# Fitting a minibinder to a helix-two turn-helix domain

How does a small helical protein grip a surface where greasy leucines lie among arginines and lysines? Nonpolar side chains favor burial, while charged groups need water or a partner, and a binder has to accommodate both. Our target is an integration host factor-like helix-two turn-helix domain-containing protein from an Actinomycetota bacterium, and our binder has 67 residues.

Target sequence: MASAPTTRKTRELLLAEASKLRGQISEMLAEIADEKFSLDDLLNRRQDQVLAQIYVVKVLEKFSKIGKVRAREGLDALHIAHKHRFGDLNAEQANVLLREFKQ

Starting binder: SRREKIRAFFKAGAAEFKELLGQFLGSIPPGELKENPDNDRDLFSRLYMPVFKAAYKEFLAQLDAEQ

Co-folded model of the target and the binder:
Amino acid sequence: MASAPTTRKTRELLLAEASKLRGQISEMLAEIADEKFSLDDLLNRRQDQVLAQIYVVKVLEKFSKIGKVRAREGLDALHIAHKHRFGDLNAEQANVLLREFKQ
Amino acid sequence: SRREKIRAFFKAGAAEFKELLGQFLGSIPPGELKENPDNDRDLFSRLYMPVFKAAYKEFLAQLDAEQ
Repeated sequence: MASAPTTRKTRELLLAEASKLRGQISEMLAEIADEKFSLDDLLNRRQDQVLAQIYVVKVLEKFSKIGKVRAREGLDALHIAHKHRFGDLNAEQANVLLREFKQ
Repeated sequence: SRREKIRAFFKAGAAEFKELLGQFLGSIPPGELKENPDNDRDLFSRLYMPVFKAAYKEFLAQLDAEQ
């Protein structure tokens, strides 16, 4: 009765999936820092499985023209939580973010 | 009792989550861990929770079948 809720195989798959997704997030953030995407492009794709998982502040701060301080100050001004997930942004939030951080 | 069995199941789930999270975080290179501390925990929690909910549903079905 006191056995683990999940099987050993399930737990191994969870750990592998977590490592895989973490790597995909790291690659996405590196691509953003490498200027491969505009903010508009990312906002239009915010529902993509990997991108959707990332905090909005982490996405914004990777843009060299924004950086950590401006990202946080802008999110505060827009009343958007720093740890709001990119995939959870609604259309209004996406529009105000684009206007605030438009290059 | 049913309540006691459910409580024990959630206690086992909490222990399982803590152990697995520790294994996940321990697998991350030290430099990378500092870059995304809250995101890594949140990421693992999001992956674990659906699996735990499915296990709980099966647990309840078995518990109800035993009456």

All structures and outcomes here are computed, so experiments might tell a different story. Each step alters the best design so far, called the reference, which at first is the starting binder.

## Step 1: E16Y/D40N

Binder Glu16, in helix 1, packs against target Pro5, Thr6 and Arg11, hydrogen-bonds to Thr6 and forms a salt bridge with Arg11. Binder Asp40, in helix 2, pairs with target Arg22. Does E16Y/D40N undermine the reference's predicted binding?

Result: Yes, it does. Tyr16 keeps only the packing on Pro5 and Thr6, while Asn40 touches Arg22 without a salt bridge. Neutralizing two acids that face arginines is a plausible cost, though we cannot apportion it.

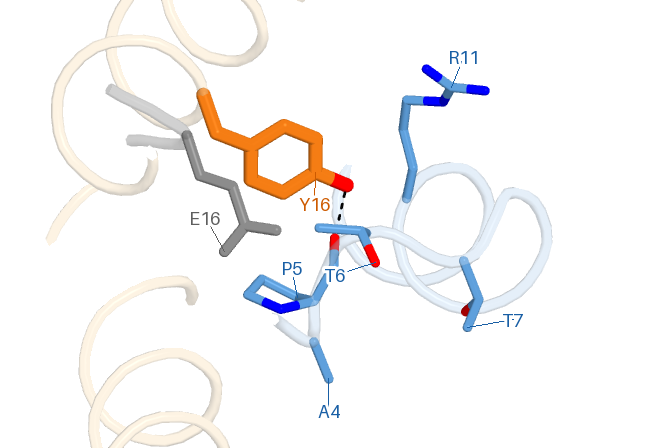
E16Y beside target Pro5, Thr6 and Arg11, with the old side chain gray, the new one orange and target residues blue. In every panel, a dashed line is a polar contact in that particular model; the text goes by what most predictions agree on, which may be fewer bonds.

## Step 2: A12P/E32Y/R46K

Binder Ala12 rests on target Pro5. In the binder's second helix, Glu32 pairs with target Arg22, and Arg46 hydrogen-bonds to target Gln53 near Arg85. Is this variant expected to hold on as well as before?

Result: No, far less well. No reliable bound arrangement emerges. Proline lacks the backbone hydrogen a helix needs and may disrupt helix 1, but the other substitutions could also contribute.

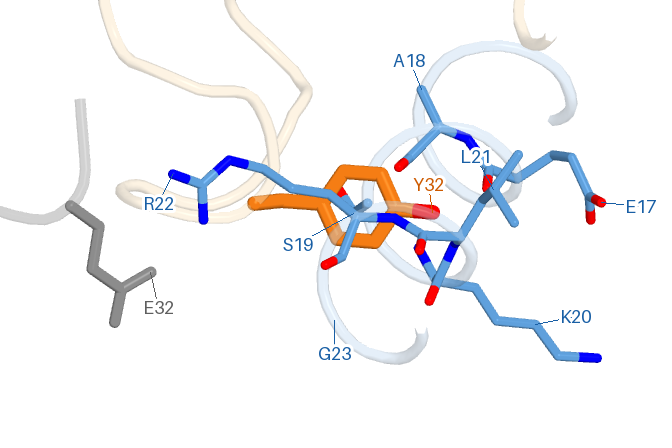
E32Y near target Arg22, with the variant overlaid on the reference pose.

## Step 3: E16F/L43R

Binder Glu16 bonds to target Thr6 and Arg11, while binder Leu43 lies against target Leu21 and Arg22. Would you label E16F/L43R a predicted gain, a loss or neutral?

Result: A large loss, with no dependable placement of the binder. Phenylalanine cannot make glutamate's polar bonds, and Arg43 would bring positive charge beside a leucine and another arginine. Either could be responsible.

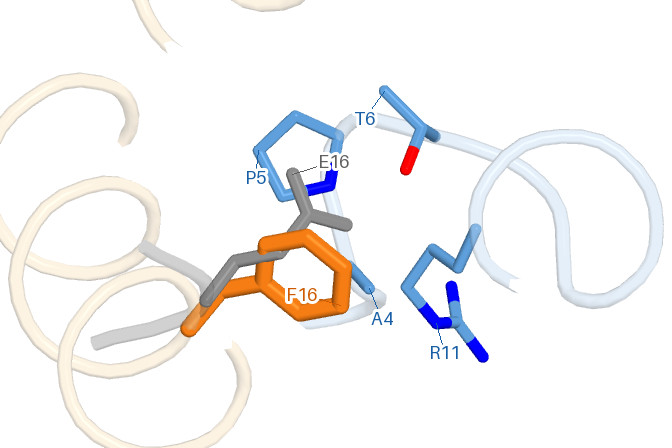
E16F near target Pro5, Thr6 and Arg11, superimposed on the reference pose.

## Step 4: F9W/F24V/N39L

Binder Phe9 touches target Pro5, Phe24 covers target Ala18 and Arg22, and Asn39 meets target Tyr55. A quick check on the prediction: gain, loss or wash?

Result: Loss. Trp9 and Leu39 keep their partners, but Val24 only grazes target Leu15 and Ala18, and binder Phe44 loses Leu15. Valine is probably too short to fill the ring's place against the target helix.

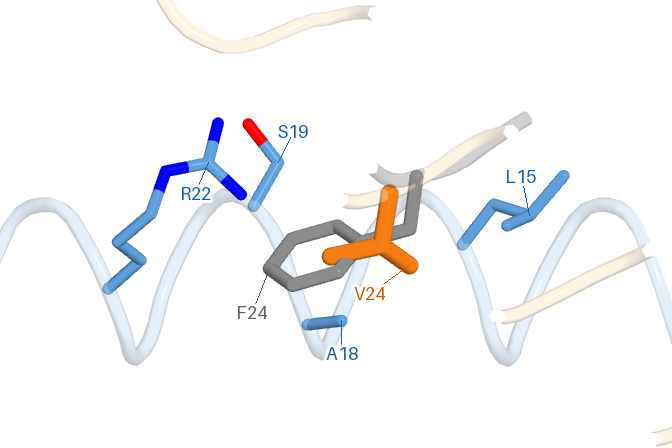
F24V facing target Leu15, Ala18 and Arg22.

## Step 5: F24Y/R46E

Binder Phe24 packs on target Ala18 and Arg22. Binder Arg46 bonds to target Gln53 but sits close to the like charge of Arg85. What happens to predicted affinity with F24Y/R46E?

Result: It falls. Glu46 gains a salt bridge with Arg85 but gives up the Gln53 bonds, and Tyr24 retains only Ala18. The new charge pair apparently does not repay what is lost.

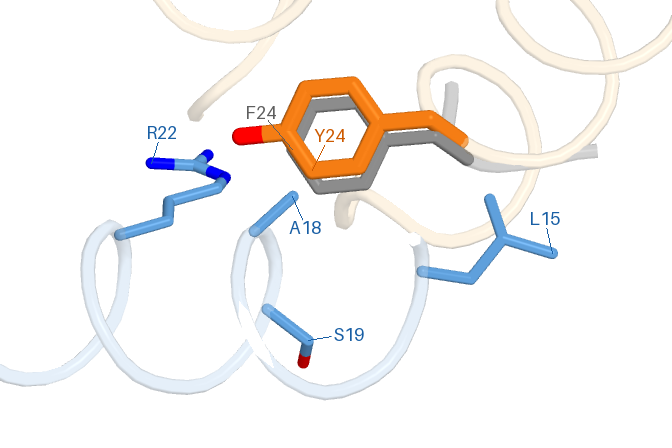
F24Y beside target Ala18 and Arg22.

## Step 6: L20N/E32D

Binder Leu20 lies against target Arg11 and Leu15, and binder Glu32 pairs with target Arg22. Does L20N/E32D undercut what the reference does well?

Result: Yes, predicted binding weakens. Asp32 preserves the bonds to Arg22, whereas Asn20 loses Leu15. Suspicion therefore falls on position 20, where a polar amide is a poor neighbor for a leucine.

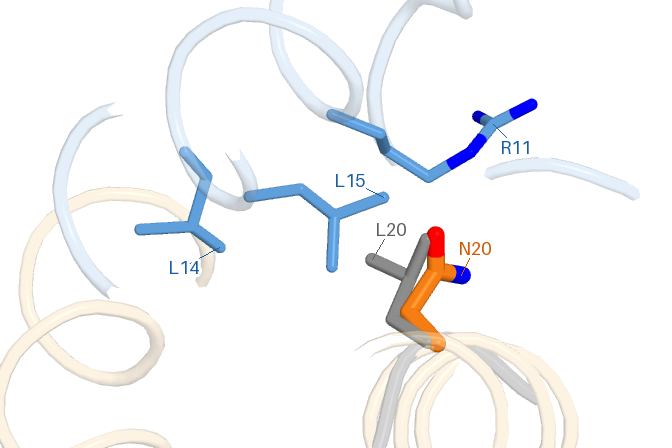
L20N near target Arg11, Leu14 and Leu15.

## Step 7: A12S/L20F/L43M

Binder Ala12 touches target Pro5, Leu20 spans target Arg11 and Leu15, and Leu43 meets target Leu21 and Arg22. Does the variant keep its predicted hold?

Result: No, it holds less well. Met43 adds target Ala18, but Ser12 only brushes Ser3 and Pro5, and Phe20 misses Leu15. Since phenylalanine is nonpolar too, shape may matter at position 20 as well as greasiness.

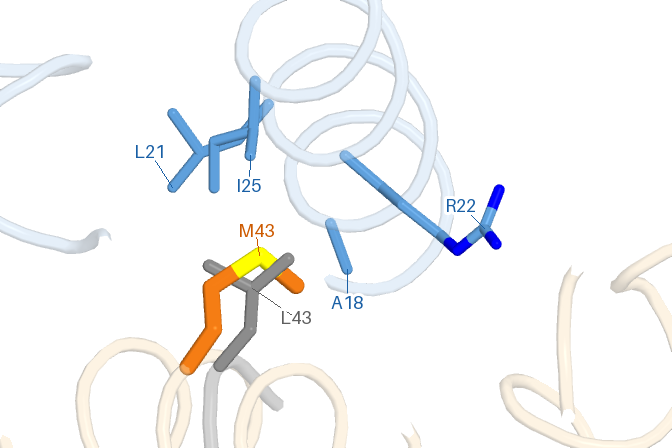
L43M among target Ala18, Leu21 and Arg22.

## Step 8: E16R/D42M/R46L

Binder Glu16 and Asp42 pair with target Arg11 and Arg85, respectively, and binder Arg46 bonds to target Gln53. Is the predicted effect a gain, a loss or neutral?

Result: A large loss, and the binder's position becomes uncertain. These substitutions remove the groups behind all those bonds, and Arg16 would probably repel Arg11. No single one can be blamed.

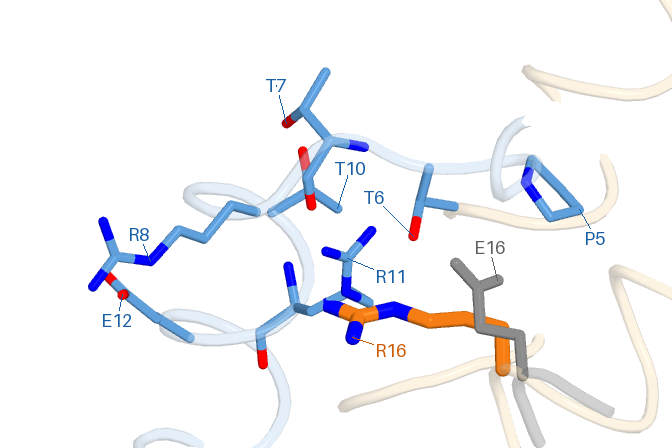
E16R near target Thr6 and Arg11, with the variant laid over the reference pose.

## Step 9: G13Y/L20M/L43Y

Binder Gly13 scarcely reaches target Pro5. Binder Leu20 contacts target Arg11 and Leu15, and binder Leu43 contacts target Leu21 and Arg22. Do you expect a gain, loss or wash?

Result: A predicted loss. Tyr13 packs on Pro5, but binder Phe52 loses that contact. Met20 trades Leu15 for Leu14, Tyr43 moves to target Ile25, and binder Leu47 loses Leu21. The added bulk seems to displace existing packing.

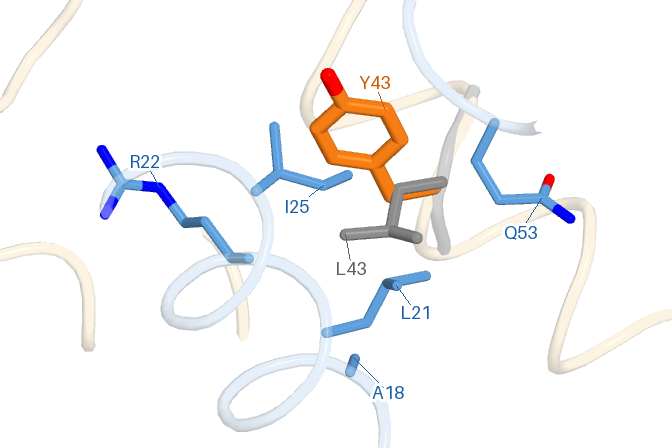
L43Y near target Leu21, Arg22 and Ile25.

## Step 10: L33E/L47Y

Binder Leu33 grazes target Arg22, while Leu47 sits on target Glu17, Ala18 and Leu21. How does predicted affinity respond to L33E/L47Y?

Result: It drops. Tyr47 keeps the same partners, and Glu33 finds no lasting one. Target Arg22 loses its salt bridges to binder Glu32 and Asp40, bonding instead to binder Ser27 and the Phe24 backbone. That rearrangement may be the cost.

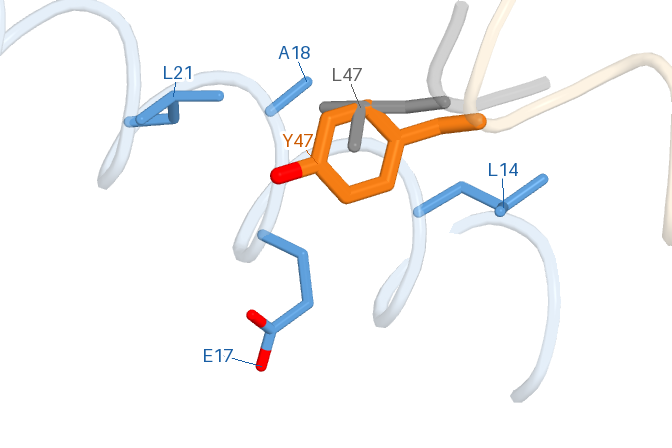
L47Y against target Glu17, Ala18 and Leu21.

## Step 11: F9W/R46V

Binder Phe9 packs on target Pro5, and binder Arg46 reaches target Gln53 and Arg85. Does F9W/R46V undermine the modelled binding?

Result: Yes. Trp9 still meets Pro5, but Val46 hardly reaches either partner. Arginine's length may be worth more than relief from repulsion, although tryptophan's effect is not isolated.

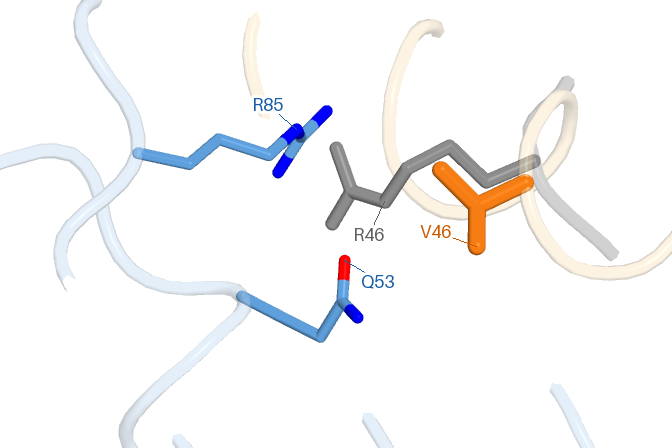
R46V opposite target Gln53 and Arg85.

## Step 12: K34A/P37E/V51I

All three positions lie in binder helix 2. Lys34 and Pro37 have no persistent target contact, and Val51 touches target Leu14. Is the variant predicted to hold on as well as before?

Result: Yes, and even better, so it becomes the reference. Ile51, longer by one carbon, reaches target Thr10 as well as Leu14. Ala34 and Glu37 make no steady contact, yet binder Asn39 now hydrogen-bonds to the backbone of target Gln53 and Tyr55, and the binder Asp38 backbone bonds to Tyr55. Removing proline may let this stretch settle, but the credit belongs to the set.

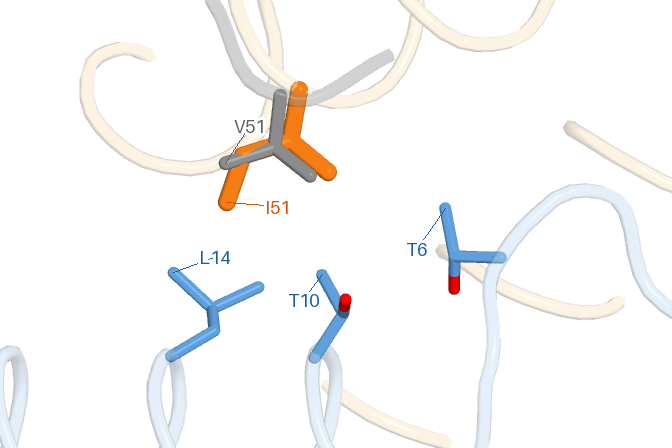
V51I beside target Thr10 and Leu14.

## Step 13: A12S/E16Y

Binder Ala12 rests on target Pro5, and Glu16 bonds to target Thr6 and Arg11. Which label fits the prediction: gain, loss or neutral?

Result: A large loss. Ser12 skims the target's first three residues, and Tyr16 packs on target Ala4 and Pro5 without those bonds. Binder Glu19 and Gln23 pick up Arg11, apparently without compensating. Glutamate may be needed to hold the target's N-terminal segment in place.

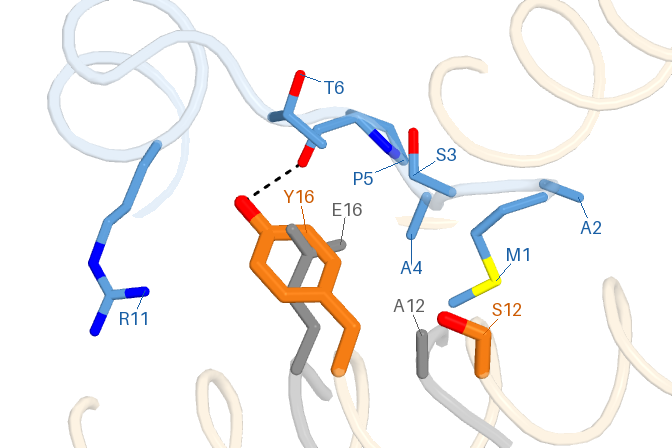
A12S/E16Y along target Met1 to Thr6, with Arg11 also drawn.

## Step 14: D40Y/E58A

In the current reference, binder Asp40 packs on target Arg22 without its earlier salt bridge. Binder Glu58 has no steady target contact. What is your forecast: gain, loss or wash?

Result: A large predicted gain, and this variant becomes the reference. Tyr40 covers both Arg22 and target Ile25, while binder Glu32 pairs with Arg22 and now packs on it too. An aromatic ring suits arginine's flat charged group and isoleucine's hydrocarbon, making tyrosine the likelier cause. Ala58 stays off the interface but could help by favoring the helix.

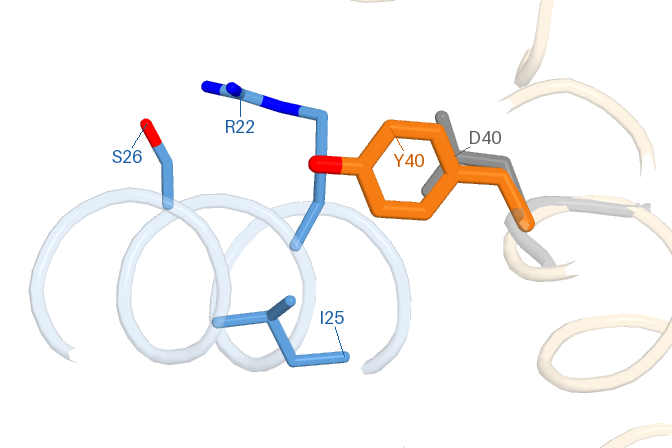
D40Y beside target Arg22, Ile25 and Ser26.

## Step 15: E16D/N39S

Binder Glu16 links target Thr6 and Arg11. Binder Asn39 bonds to the backbone of target Gln53 and Tyr55 and packs on Ile54 and Tyr55. Which way does predicted affinity move when both are shortened?

Result: It falls. Asp16 keeps a hydrogen bond to Thr6 but loses Arg11, and Ser39 only packs on Tyr55. Binder Tyr40 also slips off target Ile25. The right charge or polarity seems insufficient without the reach.

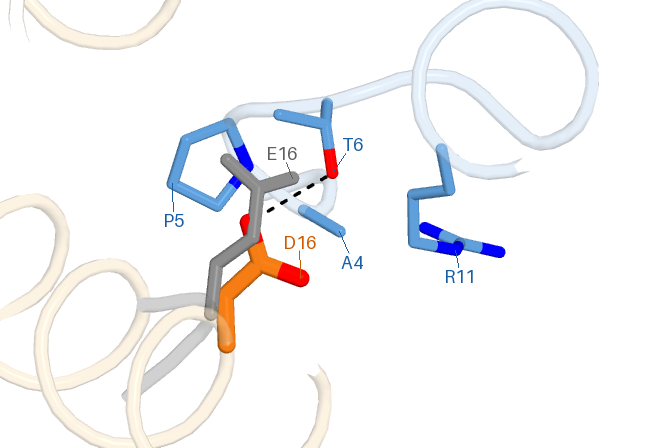
E16D near target Thr6 and Arg11.

## Step 16: E35T/F44I/L47F

Binder Glu35 pairs with target Lys58 and Lys68. Binder Phe44 covers target Leu14, Leu15 and Ala18, and Leu47 covers target Leu14, Glu17, Ala18 and Leu21. Does changing all three undermine predicted binding?

Result: Yes, severely, and no trustworthy complex emerges. Threonine cannot form the salt bridges, and the other substitutions probably reshape the central packing. We cannot separate these effects.

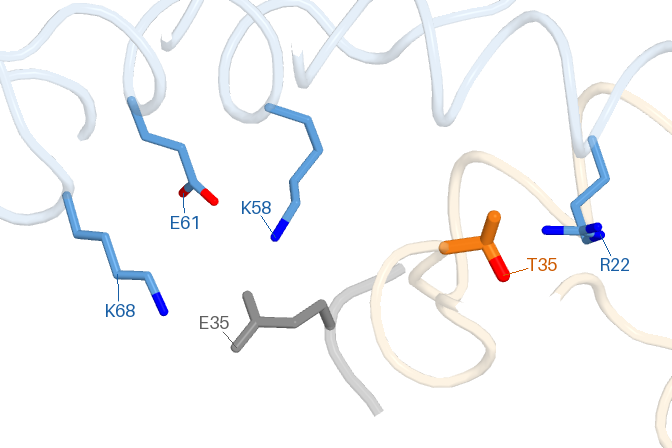
E35T near target Lys58, Glu61 and Lys68, overlaid on the reference pose.

## What this target wants from a binder

The best design comes from step 14 and carries K34A/P37E/D40Y/V51I/E58A. Its interface is confidently modelled, and its predicted binding is far better than the start's.

Final binder: SRREKIRAFFKAGAAEFKELLGQFLGSIPPGELAENEDNYRDLFSRLYMPIFKAAYKAFLAQLDAEQ

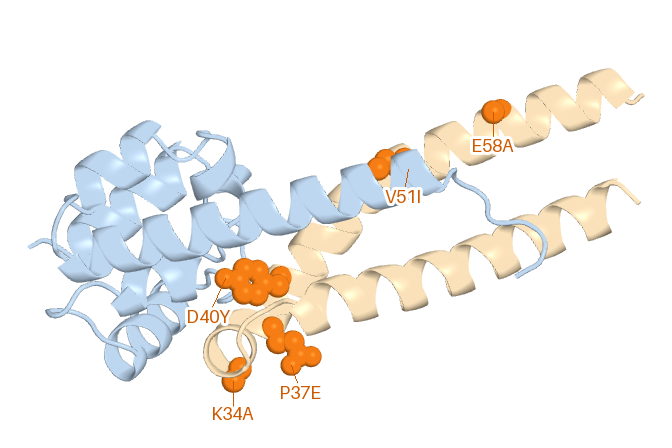
The final complex, with the target pale blue, the binder pale orange and side chains that differ from the start as orange spheres.

Because substitutions came in groups, lessons about single positions are inferences. The predictions favor a fitted nonpolar core, with binder Leu20, Phe24, Leu43, Phe44, Leu47 and Ile51 covering the target helix from Thr10 to Arg22. They also favor an aromatic ring at binder position 40, across target Arg22 and Ile25. Binder Phe9, Ala12, Phe52 and Ala55 surround target Pro5.

Around that core, they favor polar side chains with enough reach. Binder Glu16 serves target Thr6 and Arg11, and every variant replacing it fares worse. Binder Asn39 meets the backbone of target Gln53 and Tyr55, while the binder's acids at 32, 35 and 38 face target Arg22, the Lys58 and Lys68 pair, and Lys83, respectively. The long Arg46 stays in the binder despite nearby target Arg85.

The predictions argue against proline within helix 1, positive charge at binder positions 16 and 43, shrinking positions 24, 39 or 46, and adding bulk where the core already fits.